User: The target is a ribosomal protein eL8/eL30/eS12/Gadd45 domain-containing protein from Gemmatimonadota, possibly just one domain of it.

Target sequence: MGQRSDPPRTASRLLRGLGLARRAGQLRVGVDAVQRAIRRSEAAAVVIASDAPPQVQRKLERLLSSHSLPHTVVLDGDRLGRAVGRERVVALAVTEESLGHRVLELARALEG

Starting minibinder: MRELRRRFLELADELEEKFGDSDEIREIVNDFREFLLFMFESAEKRGHHHHDEEDEERILRFFEAAIEYIKEEIREQ

In silico complex, binder last:
């Protein structure tokens, strides 16, 4: 009733934001890079593909929980990969705090 | 920071005017405008606690990335 989101448009905006973050040096790409960013306190938010292997997702979520970092599970690895100039990517870390917050907001709108 | 925001918004308006007939370019410019406005608002909230130069540098990097993205999309058309 009060829903004004447009899921295809929201997904497109989220993906463009990630691509821009990568080009601006504000994104870490891939499971190993994301884990390093979390441990170094460089990550503001983490994006995990909905089709990430369950073992990978659980490992990342445990690390995120122990560092009190927010994350979202959205889209899929092929779409995330294309957004950042790769074929397939199952984990991304946004390192800029304002951008990370916005990415999480857009991901929540996709769930809705 | 206000001057940088004004310049970014003016450029976004110019891009929409020149390339607005393309739905794809229009969407890209709108997305970038929304992200940039969000970053400017966040930087203004932090202005009492931070050096403006660091916030401007982060925003400038993002803006430069957006320009490169748009240039690539225009070439592909």
């Amino acid at each position: 009733m009060g829903q004004r989101s447009d899921p295809p448009r929201t997904a497109s905006r989220l993906l463009r934001g990630l691509g821009l973050a990568r080009r601006a040096g504000q994104l870490r790409v891939g499971v190993d890079a994301v884990q390093r960013a979390i441990r170094r306190s460089e990550a503001a938010a983490v994006v995990i593909a909905s089709d990430a292997p369950p073992q990978v997702q659980r490992k990342l979520e445990r690390l995120l929980s122990s560092h009190s970092l927010p994350h979202t599970v959205v889209l899929d690895g092929d779409r995330l990969g294309r957004a950042v100039g790769r074929e397939r990517v199952v984990a991304l870390a946004v390192t800029e705090e304002s951008l990370g917050h916005r990415v999480l907001e857009l991901a929540r709108a996709l769930e809705g | 920071m206000r001057e940088l925001r004004r310049r970014f918004l003016e450029l976004a308006d110019e891009l929409e005017e020149k390339f607005g007939d393309s739905d794809e370019i229009r969407e890209i410019v709108n997305d970038f405008r929304e992200f940039l406005l969000f970053m400017f608002e966040s930087a203004e909230k932090r202005g009492h606690h931070h050096h403006d130069e660091e916030d401007e540098e982060r925003i400038l990097r993002f803006f430069e990335a957006a320009i490169e993205y748009i240039k690539e999309e225009i070439r592909e058309q």

Advisor: The structures and effects discussed here are a model's predictions, plausible but untested by experiment.

User: The first round makes E24K, E27R, D31P and F35I in the binder's second helix. What happens?

Advisor: Glu24 has no steady contact, Glu27 touches the target's Arg9, and Asp31 forms salt bridges with its Arg9, Arg13 and Arg16. Phe35 packs against target Arg13, Gly17, Leu99, Arg102 and Leu106. Predicted binding is far weaker, with no reliable pose. Positive charge near arginines and a helix-breaking proline are both plausible causes.

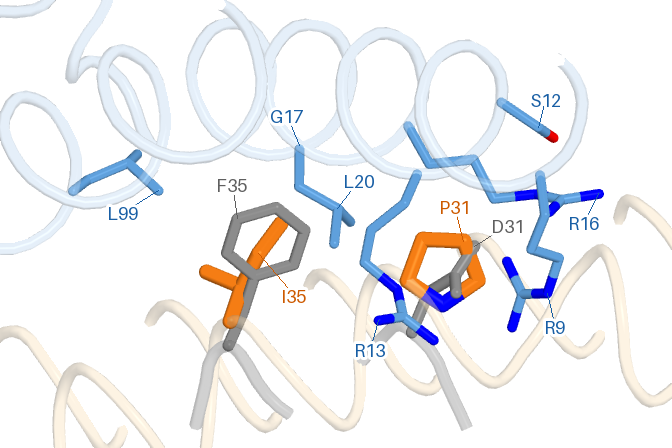
F35I and D31P overlaid on the earlier pose near target Arg13, Arg16 and Leu99, with old side chains gray, new ones orange and target residues blue. Throughout, dashed lines are the polar contacts of just the one model drawn; the text counts only contacts that most of the models share.

User: What about F38I alone, in the same helix?

Advisor: Phe38 rests on the target's Ser98, His101 and Arg102. Predicted affinity stays about the same. Ile38 keeps only the Arg102 contact, and binder Arg46 loses its hydrogen bond to target Ser98, so neither that bond nor the ring seems essential. The starting sequence remains the working design.

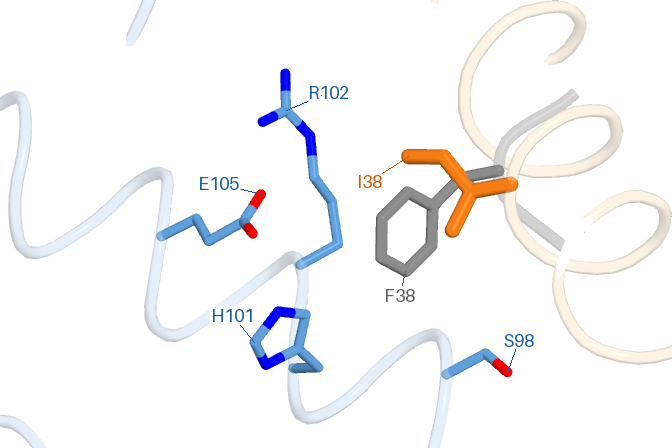
F38I beside target Ser98, His101 and Arg102.

User: And I28F, F38Q, A65L and E68K?

Advisor: Besides Phe38, these replace Ile28, which touches target Arg16, and two third-helix residues: Ala65, against target Arg23 and Ala24, and Glu68, which grazes Arg23. The set is expected to hurt badly, and no convincing complex emerges. Leucine may crowd the alanine's space, while lysine could repel Arg23.

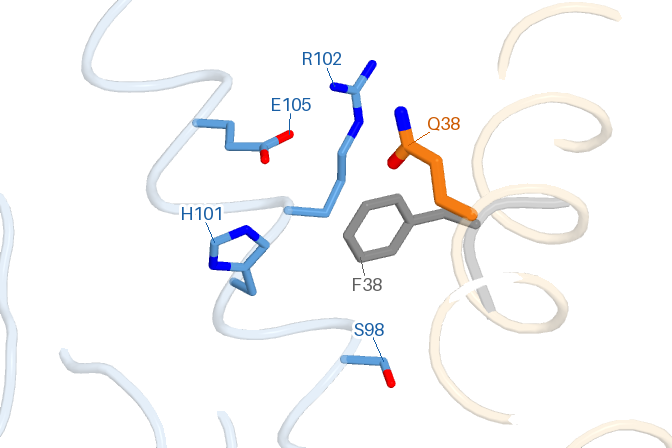
F38Q overlaid on the earlier pose, near target Ser98 and Arg102.

User: How do D31N, F38N, S42E and A65F fare?

Advisor: Ser42 hydrogen-bonds to target Ser98, while Asp31, Phe38 and Ala65 make the contacts already described. Predicted affinity falls steeply, leaving the pose uncertain. Asparagine cannot form Asp31's salt bridges, and a ring at 65 may be too bulky, but neither effect is isolated.

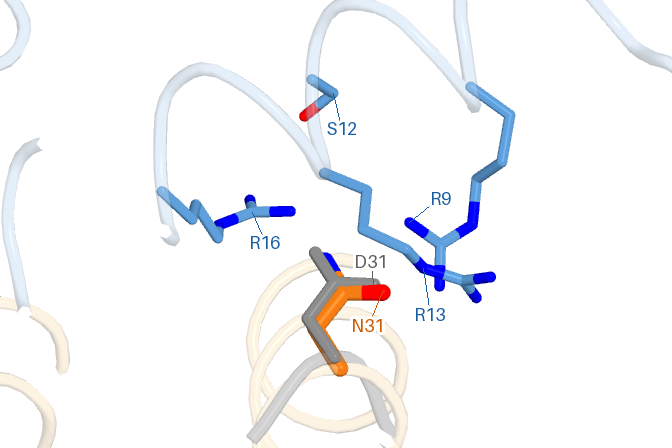
D31N overlaid on the earlier pose, near target Arg9, Arg13 and Arg16.

User: Next come I28A, D31E, F38Y and E72K.

Advisor: Along with Ile28, Asp31 and Phe38, this changes third-helix Glu72, which forms a salt bridge with target Arg23. The combination is predicted to destabilize the complex severely. With no dependable pose to inspect, one suspect is the charge reversal opposite Arg23.

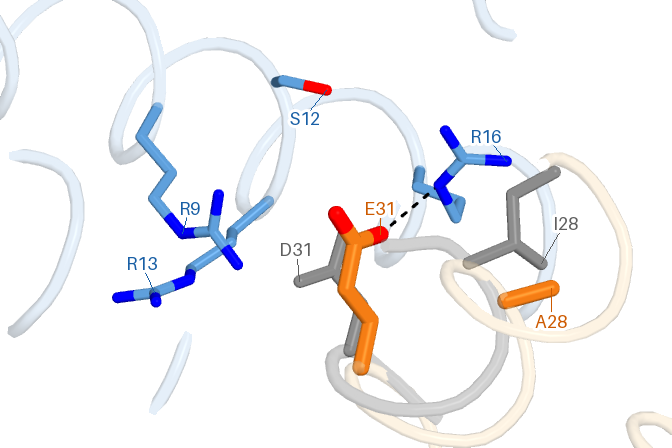
D31E and I28A near target Arg9, Arg13 and Arg16.

User: What do F8K, F38V, R46K and Y69K do?

Advisor: Phe8, in the first helix, makes no steady target contact. Phe38 and Arg46 meet target Ser98, and third-helix Tyr69 lies against target Arg16, Leu20 and Arg23. Binding is predicted to be much weaker, and the binder finds no settled position. Lys69 would sit among arginines, and Lys8 might disturb the binder's own core.

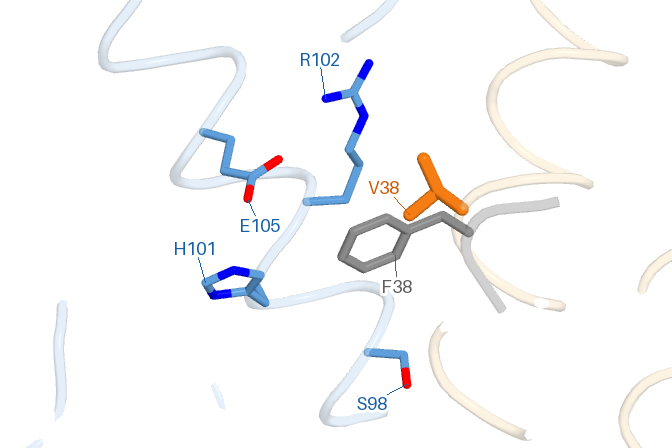
F38V overlaid on the earlier pose, near target Ser98 and Arg102.

User: Suppose the replacements are F35E, M39V, R46Q and E68N.

Advisor: Second-helix Met39 packs against target Glu96, a turn from the broadly engaged Phe35; Arg46 reaches target Ser98, and Glu68 brushes target Arg23. These are predicted to impair binding greatly, with no trustworthy pose. A charge at 35 probably suits the target's leucines poorly.

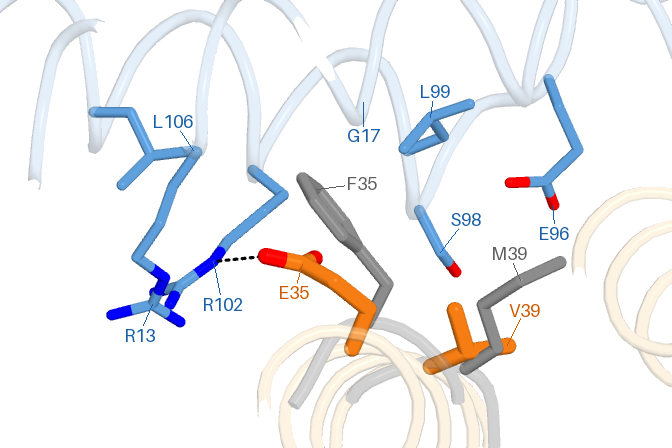
F35E and M39V near target Glu96, Leu99 and Leu106.

User: What if D31E comes by itself?

Advisor: Asp31 pairs with the target's Arg9, Arg13 and Arg16. With glutamate, predicted affinity falls. Glu31 still touches Arg13 but keeps a salt bridge only to Arg16, and binder Tyr69 loses contact with target Arg23. The charge is unchanged, so the shorter aspartate probably places it better.

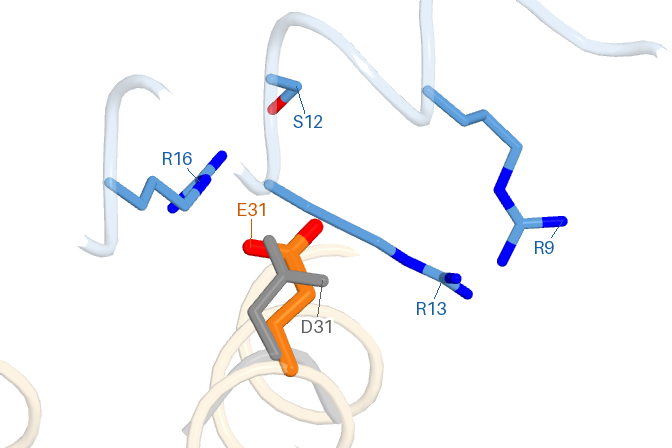
D31E among target Arg9, Arg13 and Arg16.

User: How about E27R, D52P, I67A and Y69K?

Advisor: Glu27 touches target Arg9, and Tyr69 covers target Arg16, Leu20 and Arg23. Asp52, in a loop, and Ile67, in the third helix, have no steady target contact. This is expected to hurt a great deal, and the placement becomes unreliable. Both new positive charges would face arginines, a likely source of repulsion.

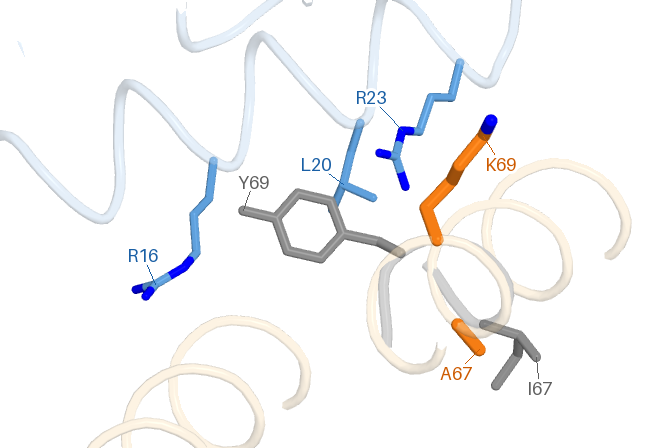
Y69K and I67A overlaid on the earlier pose, with target Arg16, Leu20 and Arg23.

User: And the single replacement F62D?

Advisor: Phe62, in the third helix, packs against the target's Leu20 and Leu99. Predicted binding is drastically weaker, with no credible pose. Aspartate removes the ring and offers a charge to a greasy surface, so this position appears to need hydrophobic packing.

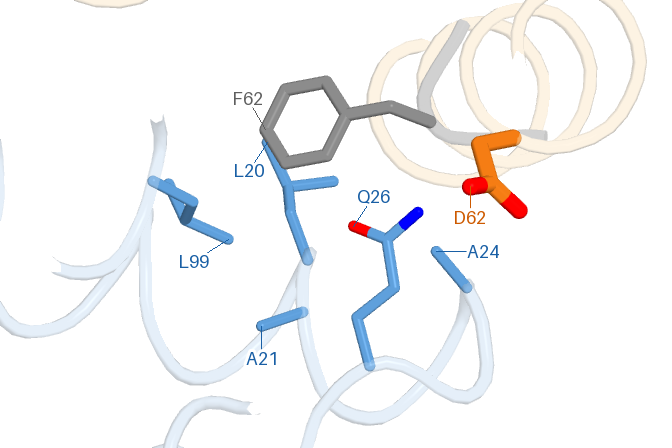
F62D overlaid on the earlier pose, near target Leu20 and Leu99.

User: What follows from E27I, E34D, R46Q and F62Q?

Advisor: Second-helix Glu34 forms salt bridges with target Arg13 and Arg102, while Glu27, Arg46 and Phe62 meet target Arg9, Ser98 and the leucine pair, respectively. The complex is predicted to be strongly destabilized, its arrangement unresolved. That fits a need for hydrophobicity at 62, though the other replacements may contribute.

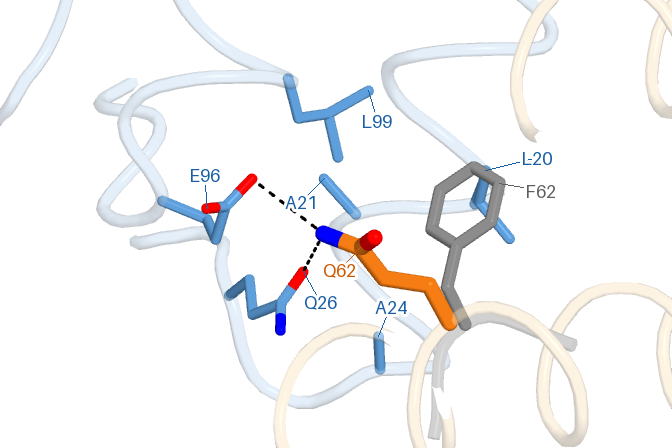
F62Q near target Leu20, Ala24 and Leu99.

User: What does Y69Q do alone?

Advisor: Tyr69 spans the target's Arg16, Leu20 and Arg23. The replacement is predicted to improve binding, and it joins the working design. Gln69 packs only against Leu20, so the contacts do not explain the gain. A slimmer, neutral side chain may simply fit better between the arginines.

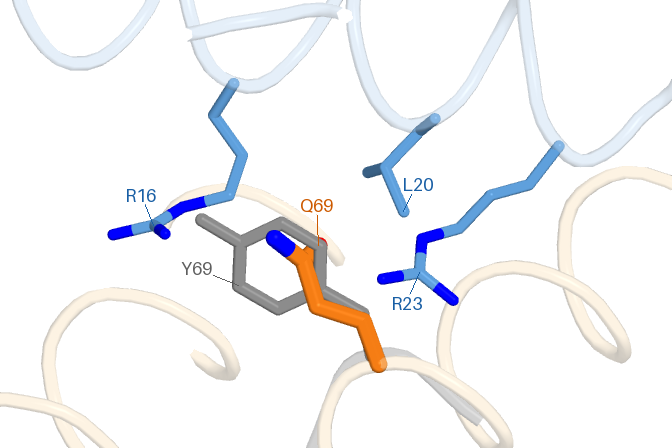
Y69Q beside target Arg16, Leu20 and Arg23.

User: On that background, what about E27Q, D31W, A66F and E72D?

Advisor: Glu27 now only grazes target Arg9 and Arg16, and Asp31 pairs with target Arg13 and Arg16. Third-helix Ala66 brushes target Leu20, and Glu72 pairs with target Arg23. Predicted affinity falls sharply.

Gln27 hydrogen-bonds to target Ser12, while Phe66 and Asp72 keep their predecessors' contacts. Trp31 bonds to the backbone of target Arg13 and reaches Gly17, Leu99, Arg102 and Leu106, as binder Phe35 loses Arg13, Gly17 and Arg102. Tryptophan seems to displace that ring while giving up the salt bridges.

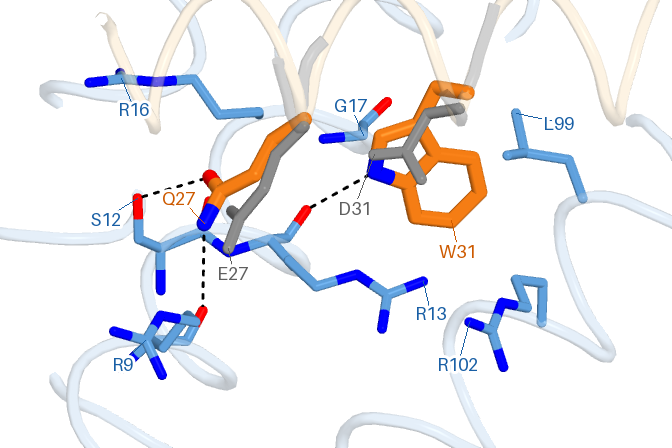
D31W and E27Q near target Ser12, Arg13 and Arg16, with the old binder overlaid on the new pose.

User: And D31V, F35M, F62N and E68Q?

Advisor: Asp31 holds target arginines, Phe35 and Phe62 share target Leu99, and Glu68 lightly touches target Arg23. Much weaker binding is predicted, without a well-defined pose. Losing the aspartate and both rings probably removes too much of the interface.

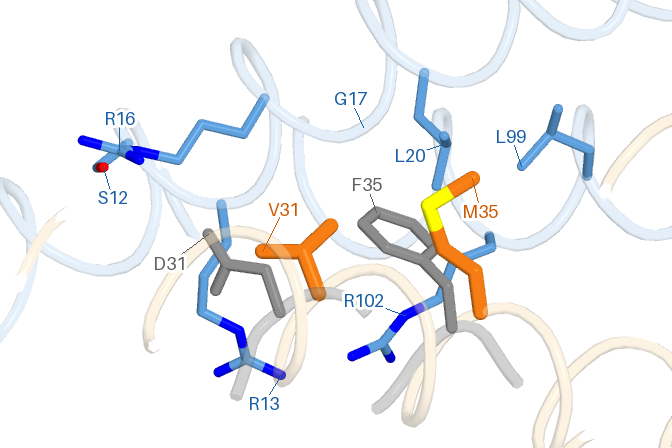
F35M and D31V near target Arg13, Arg16 and Leu99.

User: Take R2E, M39Y, R61D and Q69K.

Advisor: First-helix Arg2 has no steady contact, and third-helix Arg61 skims target Ala24 and Gln26. Met39 touches target Glu96, and Gln69 touches target Leu20. The group is expected to hurt severely, and no clear docking results. Lysine at 69 is again a suspect, though it never appears alone.

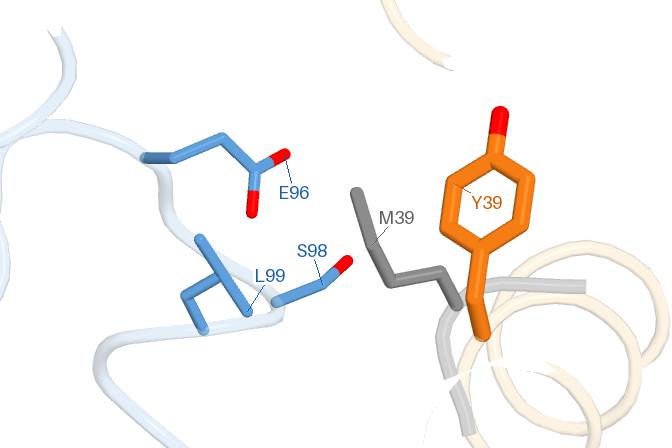
M39Y overlaid on the earlier pose, near target Glu96, Ser98 and Leu99.

User: How do I28D, D31W, S42N and R61V compare?

Advisor: Ile28 and Asp31 both meet target Arg16, while Ser42 and Arg61 have only glancing contacts, with target Ser98 and with target Ala24 and Gln26. Predicted affinity falls far below the working design's, and the pose is doubtful. Losing Asp31's salt bridges is again a plausible cause.

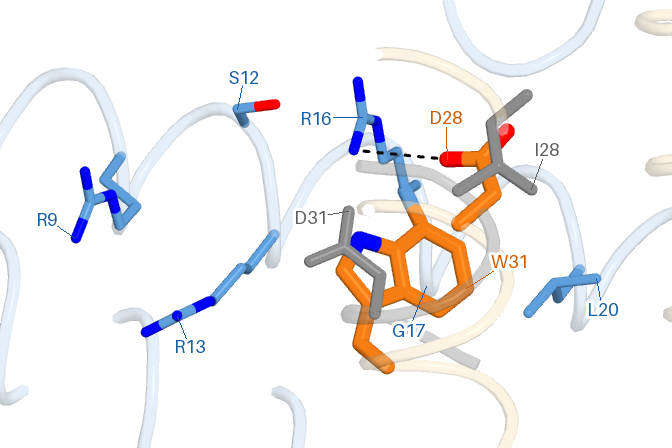
D31W and I28D near target Arg13, Arg16 and Leu20.

User: What about just M39E?

Advisor: Met39 lies against the target's Glu96. The change is predicted to impair binding heavily. Glu39 puts a negative charge close to Glu96, and binder Phe35 loses target Arg13 and Leu106. Repulsion may, in this setting, unsettle the neighboring packing.

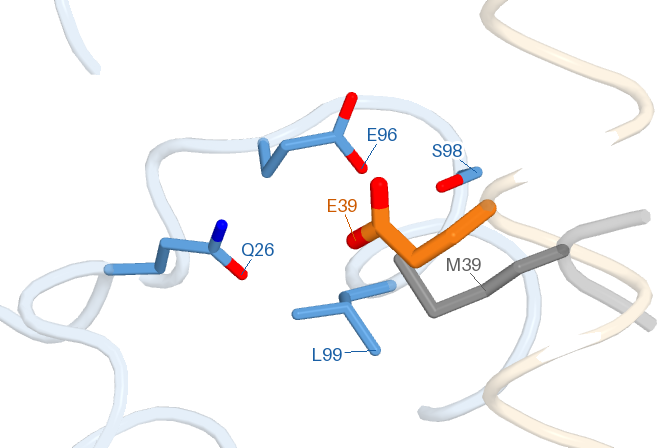
M39E near target Glu96, Ser98 and Leu99.

User: And F32Y, F38I, M39E and E73D together?

Advisor: In the working design, second-helix Phe32 and third-helix Glu73 have no steady target contact. Phe38 touches target Ser98, His101, Arg102 and Glu105, and Met39 touches target Glu96. Predicted binding is stronger, and all four are carried forward.

Tyr32 packs against target Arg16 and Leu20, Asp73 forms a salt bridge with Arg16, and Ile38 retains Ser98 and Arg102. Binder Phe35 trades target Arg13 for Leu20, while binder Phe62 and Glu68 gain target Gln26 and Arg23. Glu39 still sits by Glu96, so the new contacts may outweigh that repulsion, but no single replacement can take the credit.

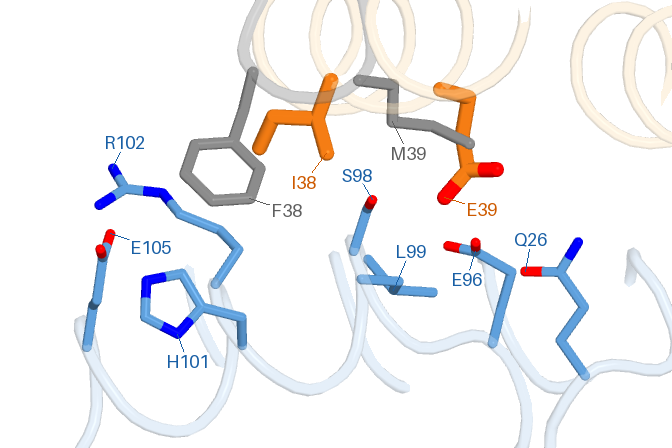
F38I and M39E near target Glu96, Ser98 and Arg102.

User: What happens with F19Y, F35Y, R46K and E57R?

Advisor: Phe35 now packs against target Gly17, Leu20, Leu99, Arg102 and Leu106. First-helix Phe19, second-helix Arg46 and third-helix Glu57 make no steady target contact. The set is predicted to stabilize the complex and enters the working design.

Tyr35 keeps that packing except for Leu106 and adds a hydrogen bond to the backbone of target Arg13. The other three still have no steady contact, so the new hydroxyl is a likely contributor, though it is not tested alone.

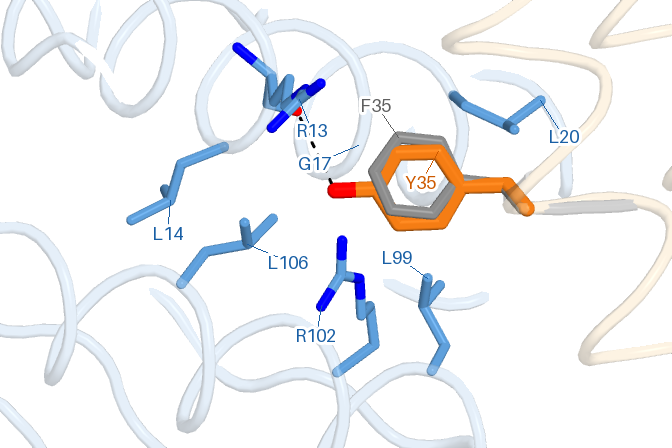
F35Y among target Arg13, Gly17, Leu20 and Leu99.

User: Which design is best overall?

Advisor: The one carrying F19Y, F32Y, F35Y, F38I, M39E, R46K, E57R, Y69Q and E73D. Its predicted binding is far stronger than the starting design's, and its interface is modelled with confidence.

Final sequence: MRELRRRFLELADELEEKYGDSDEIREIVNDYREYLLIEFESAEKKGHHHHDEEDERRILRFFEAAIEQIKEDIREQ

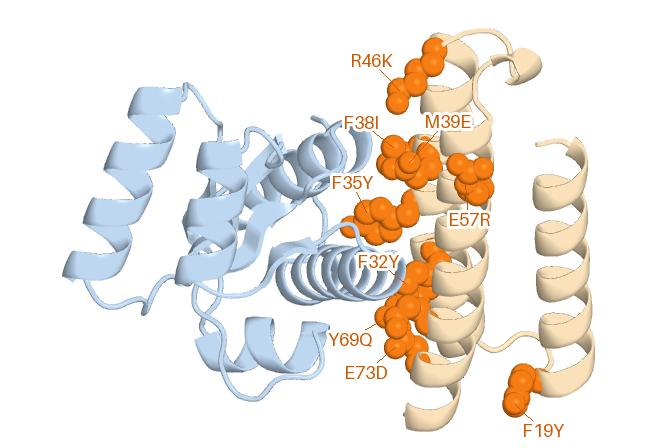
The whole final complex, target pale blue and binder pale orange, with side chains that differ from the start as orange spheres.

User: So what does this target want from a binder?

Advisor: The predictions favor a hydrophobic center bordered by acidic side chains, presented by the binder's second and third helices. Binder Tyr32, Tyr35 and Phe62 cover the target's Leu20, with Tyr35 also reaching Leu99 and bonding to the Arg13 backbone. Binder Ala65 and Ala66 sit close against the target, and small residues look safest there, although larger ones appear only in combinations.

Around that center, the target's arginines call for acids. Binder Asp31 pairs with Arg9, Arg13 and Arg16 and is favored even over glutamate. Binder Glu27, Glu34, Glu72 and Asp73 add salt bridges to target Arg9, Arg102, Arg23 and Arg16, respectively, while binder Arg58 complements the target's Glu96. Position 69 favors glutamine over tyrosine, and 38 accepts isoleucine in place of a ring.

The predictions argue against polar or charged replacements for Phe62 and against bulk or loss of charge at 31. On the evidence of combined replacements, positive charges facing the arginines are also best avoided. Glutamate at 39 deserves caution: the best design contains it, but alone it is expected to hurt badly.